Mutating a nanobody against HspR from Microbacterium oxydans

The target was the putative heat shock protein HspR of Microbacterium oxydans, or possibly one domain of it.

Target sequence: MDSSAHTRPVYTMSIAAELLNLPPATLRLYERKGLIDPARTEGGTRRYSAEDIDRMRRIAELQTDGVNLTGIGHVMGLQDENAELRASLDRHEPR

Starting nanobody, numbered sequentially rather than by an antibody scheme: EVQLVESGGGLVQAGGSLRLSCVASGITISDIWLAWYRQPPGNERDWVATIDVDDLKYADSVKGRFTVSRDNAKNTLYLQMNSLEPEDTATYYCWDEDYDIWGQGTLVTVSS

In silico complex, binder last:
Amino acid sequence: MDSSAHTRPVYTMSIAAELLNLPPATLRLYERKGLIDPARTEGGTRRYSAEDIDRMRRIAELQTDGVNLTGIGHVMGLQDENAELRASLDRHEPR
Amino acid sequence: EVQLVESGGGLVQAGGSLRLSCVASGITISDIWLAWYRQPPGNERDWVATIDVDDLKYADSVKGRFTVSRDNAKNTLYLQMNSLEPEDTATYYCWDEDYDIWGQGTLVTVSS
Repeated sequence: MDSSAHTRPVYTMSIAAELLNLPPATLRLYERKGLIDPARTEGGTRRYSAEDIDRMRRIAELQTDGVNLTGIGHVMGLQDENAELRASLDRHEPR
Repeated sequence: EVQLVESGGGLVQAGGSLRLSCVASGITISDIWLAWYRQPPGNERDWVATIDVDDLKYADSVKGRFTVSRDNAKNTLYLQMNSLEPEDTATYYCWDEDYDIWGQGTLVTVSS
């Protein structure tokens, strides 16, 4: 499976917002809070990857659960760390 | 509904100046990312300038000659074009990133 396609920044702001069913202003808010960091073209236009969209979907789900954006930043940081630790454990072979 | 309407285009001699307007409706211009593009006759649209709240960017070909500004009370974006050259002849568009909305365009013709 080509993991580079998942991280390739190809989606515009309008398409990403439509896929997420979120206002574009919400995507800008997530960026302003440091929760997402999309790629930019030379003219400054945003481009999102599928990974970016998945992250924003997680942010929106946590908001629906009643977590404020500061707390979401903490939860997602812990989720990222947990995933990294689990991947590290899976790479280890018991002898 | 989001709409953008450009105006202020016309015929001007080389070395002259012209100010374009982009009036927005359905969005608040102080909160958004907008850009100016231009399409020379028979060519593709080229990026000209961008305003992201208070952050301004310009294409190299227009730096020092063009200035973007806005009037929040009129919900209007301006493009001040100075020292115009025949190569600046194009239809000028404003564009909104959030909704991928283009205006209808305003034609600028710069004669030598």

The target site comprised helical residues Met13, Ser14, Pro24 and Arg28, strand residues Arg40, Gly44, Thr45 and Arg46, and loop residues Glu42 and Gly43. The nanobody met it mainly through its binding loops, CDR1, CDR2 and CDR3. All structures and changes in binding were computed predictions, and none was measured experimentally. Each round mutated the running best and was compared with it.

1. Mutation of the nanobody's Tyr99 to His, in CDR3, reduced predicted binding. The tyrosine had rested against the target's Pro24, whereas the variant could not be placed with confidence. The smaller, more polar histidine may have covered the proline ring less well.

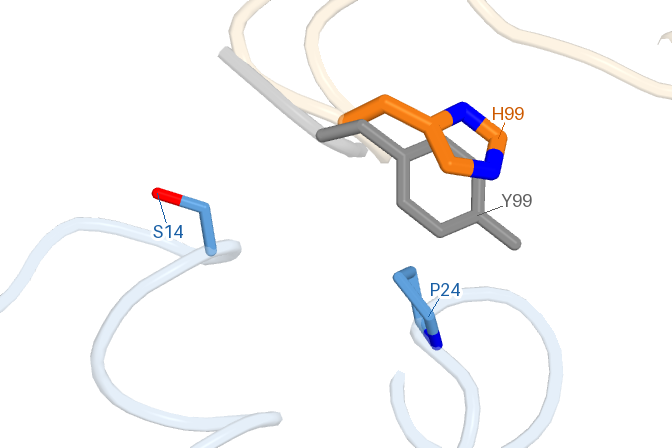
Tyr99 to His near the target's Ser14 and Pro24, with the old side chain gray, the new one orange and target residues blue. These views use one predicted model apiece and draw its polar contacts as dashes; the text goes by what most predictions agree on, which may be fewer bonds.

2. Changing Glu97 to Gln and Tyr99 to Trp, both in CDR3, gave much lower predicted affinity. Glu97 had touched the target's Met13, Thr45 and Arg46, forming both a salt bridge with Arg46 and a hydrogen bond to its backbone. No reliable pose emerged, so the lost charge and the larger ring were both possible causes.

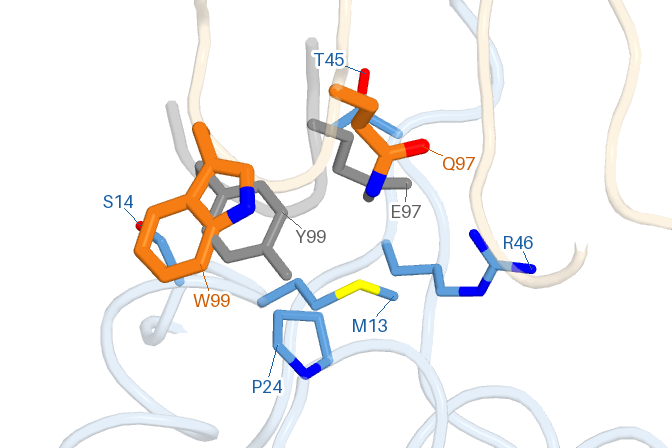
Glu97 to Gln and Tyr99 to Trp, with the target's Met13, Pro24, Thr45 and Arg46.

3. Lys57 to Met, in CDR2, had a negative predicted effect. The lysine had only grazed the target's Glu42, Gly43 and Gly44, and these faint contacts did not explain why the variant's placement became uncertain.

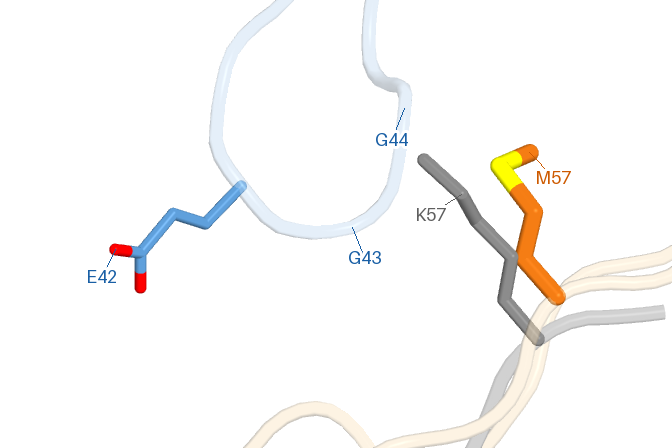
Lys57 to Met beside the target's Glu42, Gly43 and Gly44.

4. Trp33 to Met in CDR1, together with Val53 to Ile in CDR2, greatly improved predicted binding. The tryptophan had lain across the target's Gly43, Gly44 and Thr45, and methionine retained the last two contacts. Neither residue at position 53 touched the target consistently. A slimmer side chain at 33 may have fitted the strand better, although the mutations were not tested separately. Both were carried forward in the new running best.

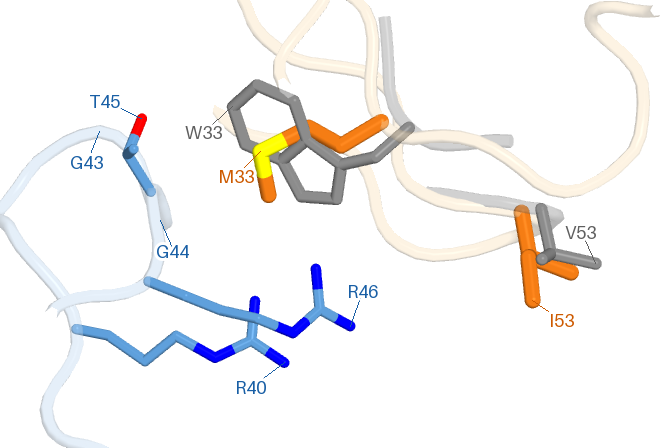
Trp33 to Met and Val53 to Ile, with the target's Gly43, Gly44 and Thr45.

5. With Asp98 changed to Glu and Tyr99 to Phe in CDR3, predicted affinity fell sharply. Glutamate preserved the aspartate's contact with the target's Pro24 and its salt bridge to Arg28. Phenylalanine, however, left Pro24 and merely brushed Ser14. That loss was a plausible cause, but the longer acid could also have contributed.

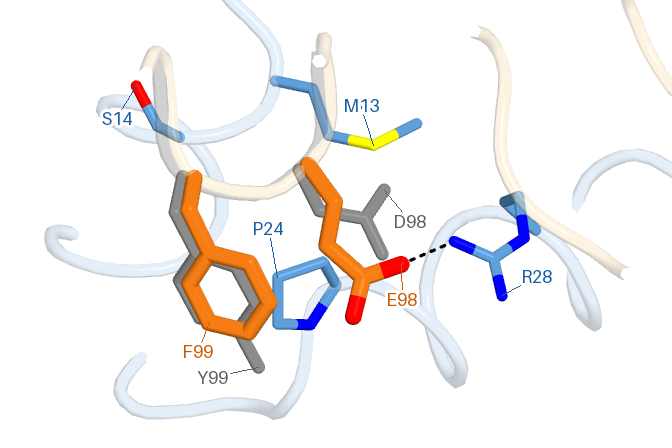
Asp98 to Glu and Tyr99 to Phe, with the target's Ser14, Pro24 and Arg28.

6. Met33 to Leu improved predicted binding. Leucine kept the contact with the target's Thr45 while giving up Gly44, so a broader footprint was not the explanation. Its compact, less flexible hydrocarbon side chain may have sat more snugly against the threonine. This variant, carrying Leu33 and Ile53, became the running best.

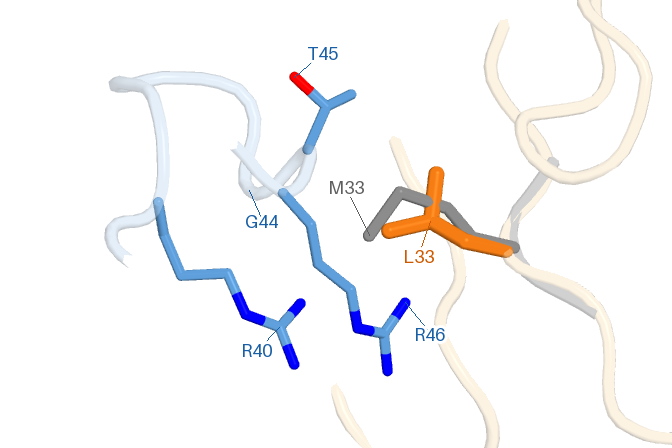
Met33 to Leu near the target's Gly44 and Thr45.

7. Reverting Leu33 to Met while changing Glu97 to Asp had a strongly negative predicted effect. Methionine regained the target's Gly44. Aspartate kept the salt bridge to Arg46 but lost the backbone hydrogen bond and the packing against Met13 and Arg46. The decline exceeded the difference between methionine and leucine in round 6, suggesting that position 97 needed glutamate's reach as well as a negative charge.

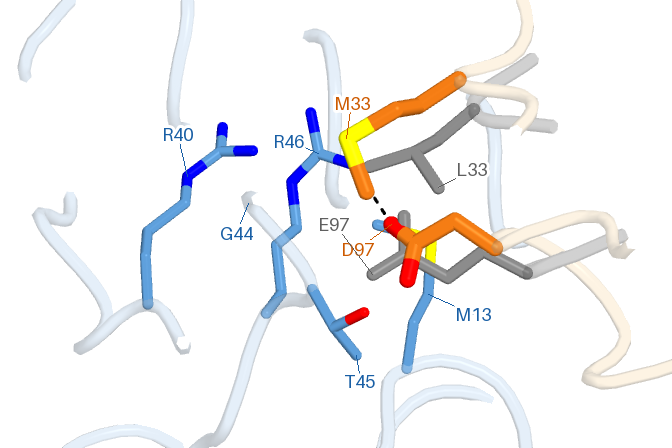
Glu97 to Asp and Leu33 to Met, with the target's Met13, Gly44, Thr45 and Arg46.

8. Leu33 to Ile, combined with Asp100 to Asn in CDR3, left predicted affinity far lower. Isoleucine contacted the target's Arg28 instead of Thr45, while position 100 still only skimmed Ser14. The nanobody's Glu97 gained Thr45 but stopped packing against Arg46, and Lys57 lost a contact it had by then made with Gly44. Branching closer to the backbone at 33 may have shifted the fit, though the lost charge at 100 could not be discounted.

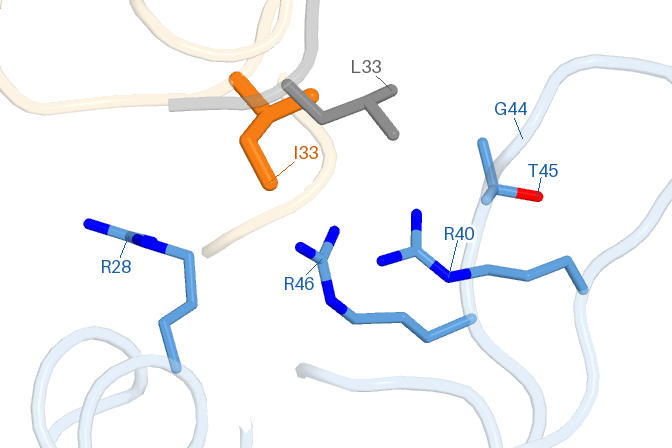
Leu33 to Ile, with the target's Arg28, Gly44, Thr45 and Arg46.

9. Thr50 to Arg, in CDR2, reduced predicted binding. Both residues hydrogen-bonded to the backbone of the target's Gly43, but in the variant the nanobody's Lys57 no longer rested on Gly44. A long, positive side chain may have crowded this loop or been unwelcome at an arginine-rich site.

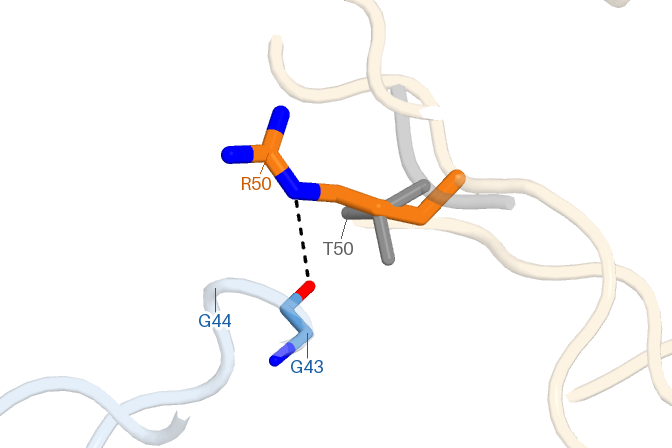
Thr50 to Arg beside the target's Gly43 and Gly44.

10. Asp52 to Ser, in CDR2, left predicted binding essentially unchanged. The salt bridge to the target's Arg40 disappeared and serine found no lasting partner, while the nanobody's Lys57 gained a contact with Gly43. The bridge therefore appeared dispensable, and the running best was retained.

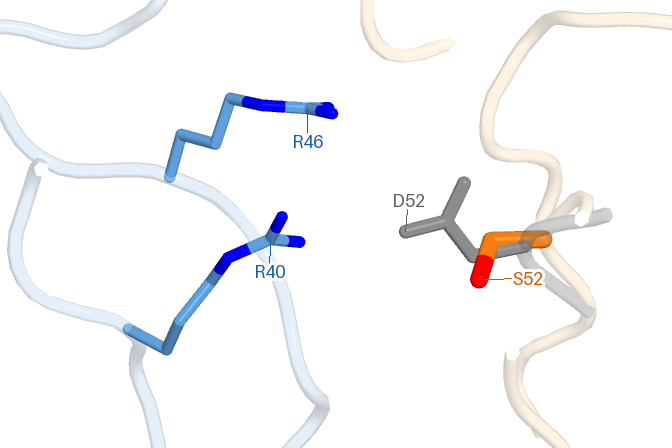
Asp52 to Ser near the target's Arg40 and Arg46.

11. Replacing Asp98 with Gln lowered predicted affinity. Glutamine still touched the target's Pro24 but, being neutral, could not form the salt bridge to Arg28. The nanobody's Asp52 paired with that arginine instead, apparently without making up the loss.

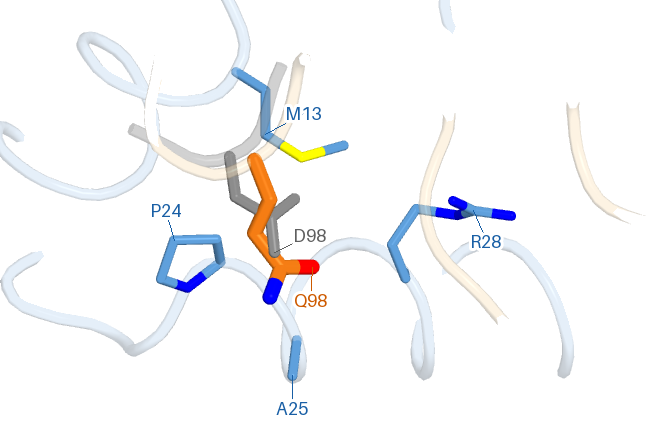
Asp98 to Gln, with the target's Pro24 and Arg28.

12. The predicted effect of Thr50 to Val with Asp100 to Leu was strongly negative. Valine, lacking a hydroxyl, exchanged the hydrogen bond to the target's Gly43 for simple packing. Leucine settled against Ser14 and the nanobody's Glu97 gained Thr45, but Tyr99 lost Pro24. The added contacts seemed poor substitutes for those lost, and either mutation could have been responsible.

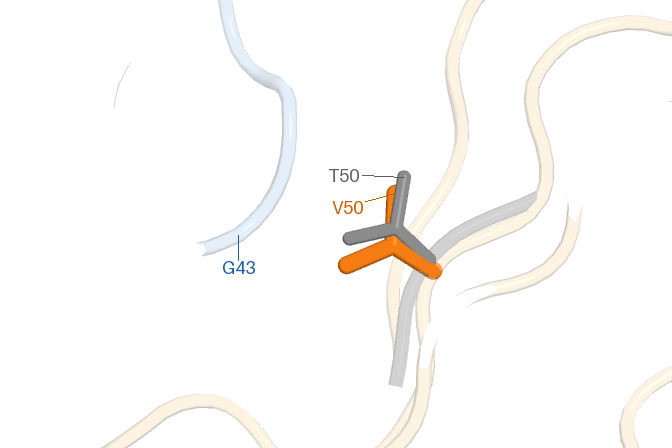
Thr50 to Val beside the target's Gly43.

13. Mutating both Leu33 and Lys57 to Arg reduced predicted binding. Arg33 left the target's Thr45 to contact Gly44 and hydrogen-bond to its backbone, while Arg57 kept Gly44, added Gly43 and bonded to the backbone of Glu42. However, Arg33 lay close to the target's Arg40 and Arg46, and the nanobody's Asp52 lost its salt bridge. Repulsion between like charges may have outweighed the new bonds.

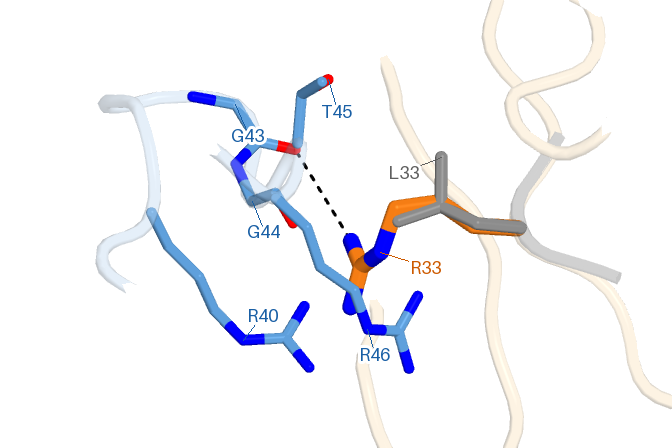
Leu33 to Arg, with the target's Arg40, Gly44, Thr45 and Arg46.

14. Asp31 to Gln in CDR1, with Lys57 to Leu, made no appreciable difference to predicted binding and was not kept. The hydrogen bond from position 31 to the target's Arg28 survived, as suited a bond made through the nanobody's backbone. Leucine only skirted Glu42, Gly43 and Gly44, suggesting that the lysine's closer contact with Gly44 was not essential here.

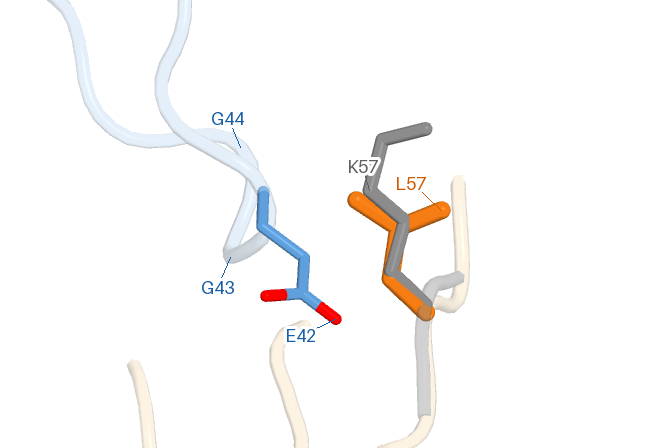
Lys57 to Leu beside the target's Glu42, Gly43 and Gly44.

15. After mutation of Asp31 to Met and Tyr99 to Ala, predicted affinity was lower. Position 31 again kept its backbone bond to the target's Arg28, but alanine no longer reached Pro24. Removal of the aromatic ring was the likelier cause, although it was not isolated.

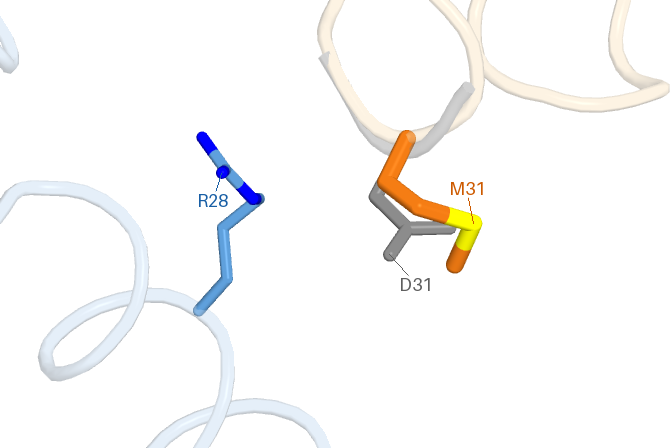
Asp31 to Met near the target's Arg28.

16. Leu33 to Lys and Tyr99 to Ile together greatly reduced predicted binding. The original residues had covered the target's Thr45 and Pro24, respectively, and the variant yielded no dependable binding geometry. A positive charge near the target's arginines and the missing ring at 99 could each have contributed.

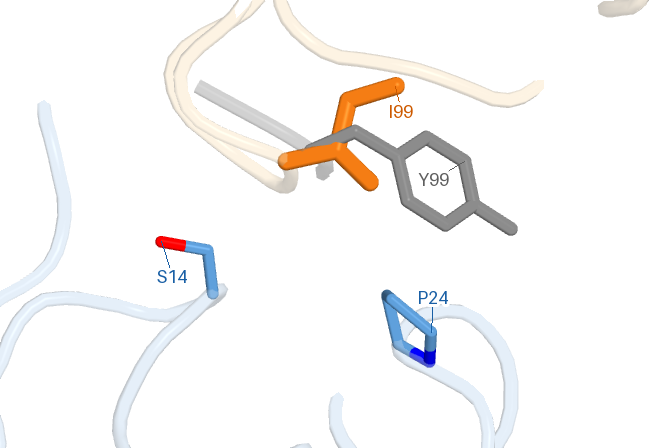
Tyr99 to Ile, with the variant overlaid on the earlier design's pose, near the target's Ser14 and Pro24.

17. Ile32 to Arg in CDR1, with Asp52 to Ala, had a roughly neutral predicted effect and was not adopted. Packing against the target's Arg28 gave way to a close approach of like charges, and the bridge to Arg40 was lost. Meanwhile, the nanobody's Asp31 formed a salt bridge with Arg28 and Glu97 gained Thr45, which may have compensated.

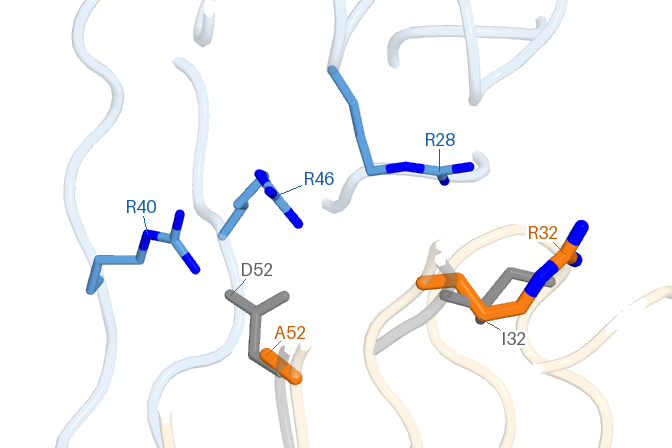
Ile32 to Arg and Asp52 to Ala, with the target's Arg28, Arg40 and Arg46.

The best design overall came from round 6 and differed from the start by Trp33 to Leu and Val53 to Ile. Its predicted binding was greatly improved, and its interface was modelled with confidence.

Final sequence: EVQLVESGGGLVQAGGSLRLSCVASGITISDILLAWYRQPPGNERDWVATIDIDDLKYADSVKGRFTVSRDNAKNTLYLQMNSLEPEDTATYYCWDEDYDIWGQGTLVTVSS

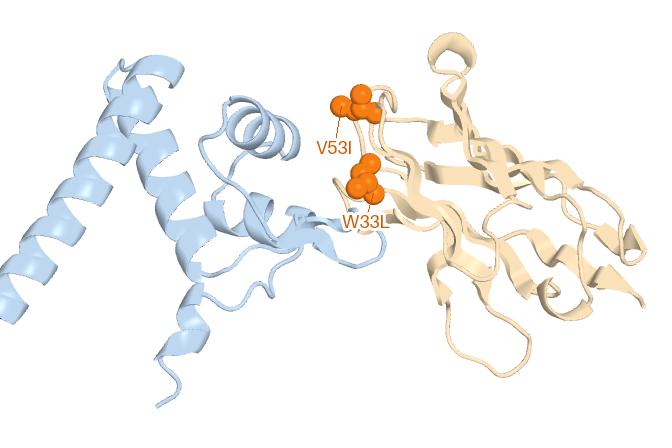
The final complex, with the target pale blue, the nanobody pale orange and side chains that differ from the start as orange spheres.

The predictions favored two acidic anchors in CDR3: Glu97, long enough to engage both the charge and the backbone of the target's Arg46, and Asp98, paired with Arg28. They also favored Tyr99 against the target's Pro24, since every variant that replaced it fared worse, although only histidine was tested alone. Along the target's Gly43 to Thr45, the preferred residues were a compact, nonpolar Leu33 and a small, hydrogen-bonding Thr50. The nanobody's Trp47 and Trp95 also touched this stretch, at Gly43 and Thr45, but were never varied.

Nanobody position 52 tolerated losing its charge, positions 31 and 32 tolerated some changes in combination, and position 57 gave mixed results. The predictions argued against shortening Glu97, neutralizing Asp98 or placing a positive charge at 50 and, less certainly because those mutations came in pairs, against a positive charge at 33 or replacing Asp100. Preserving a few well-matched contacts appeared to matter more for predicted affinity than adding new ones.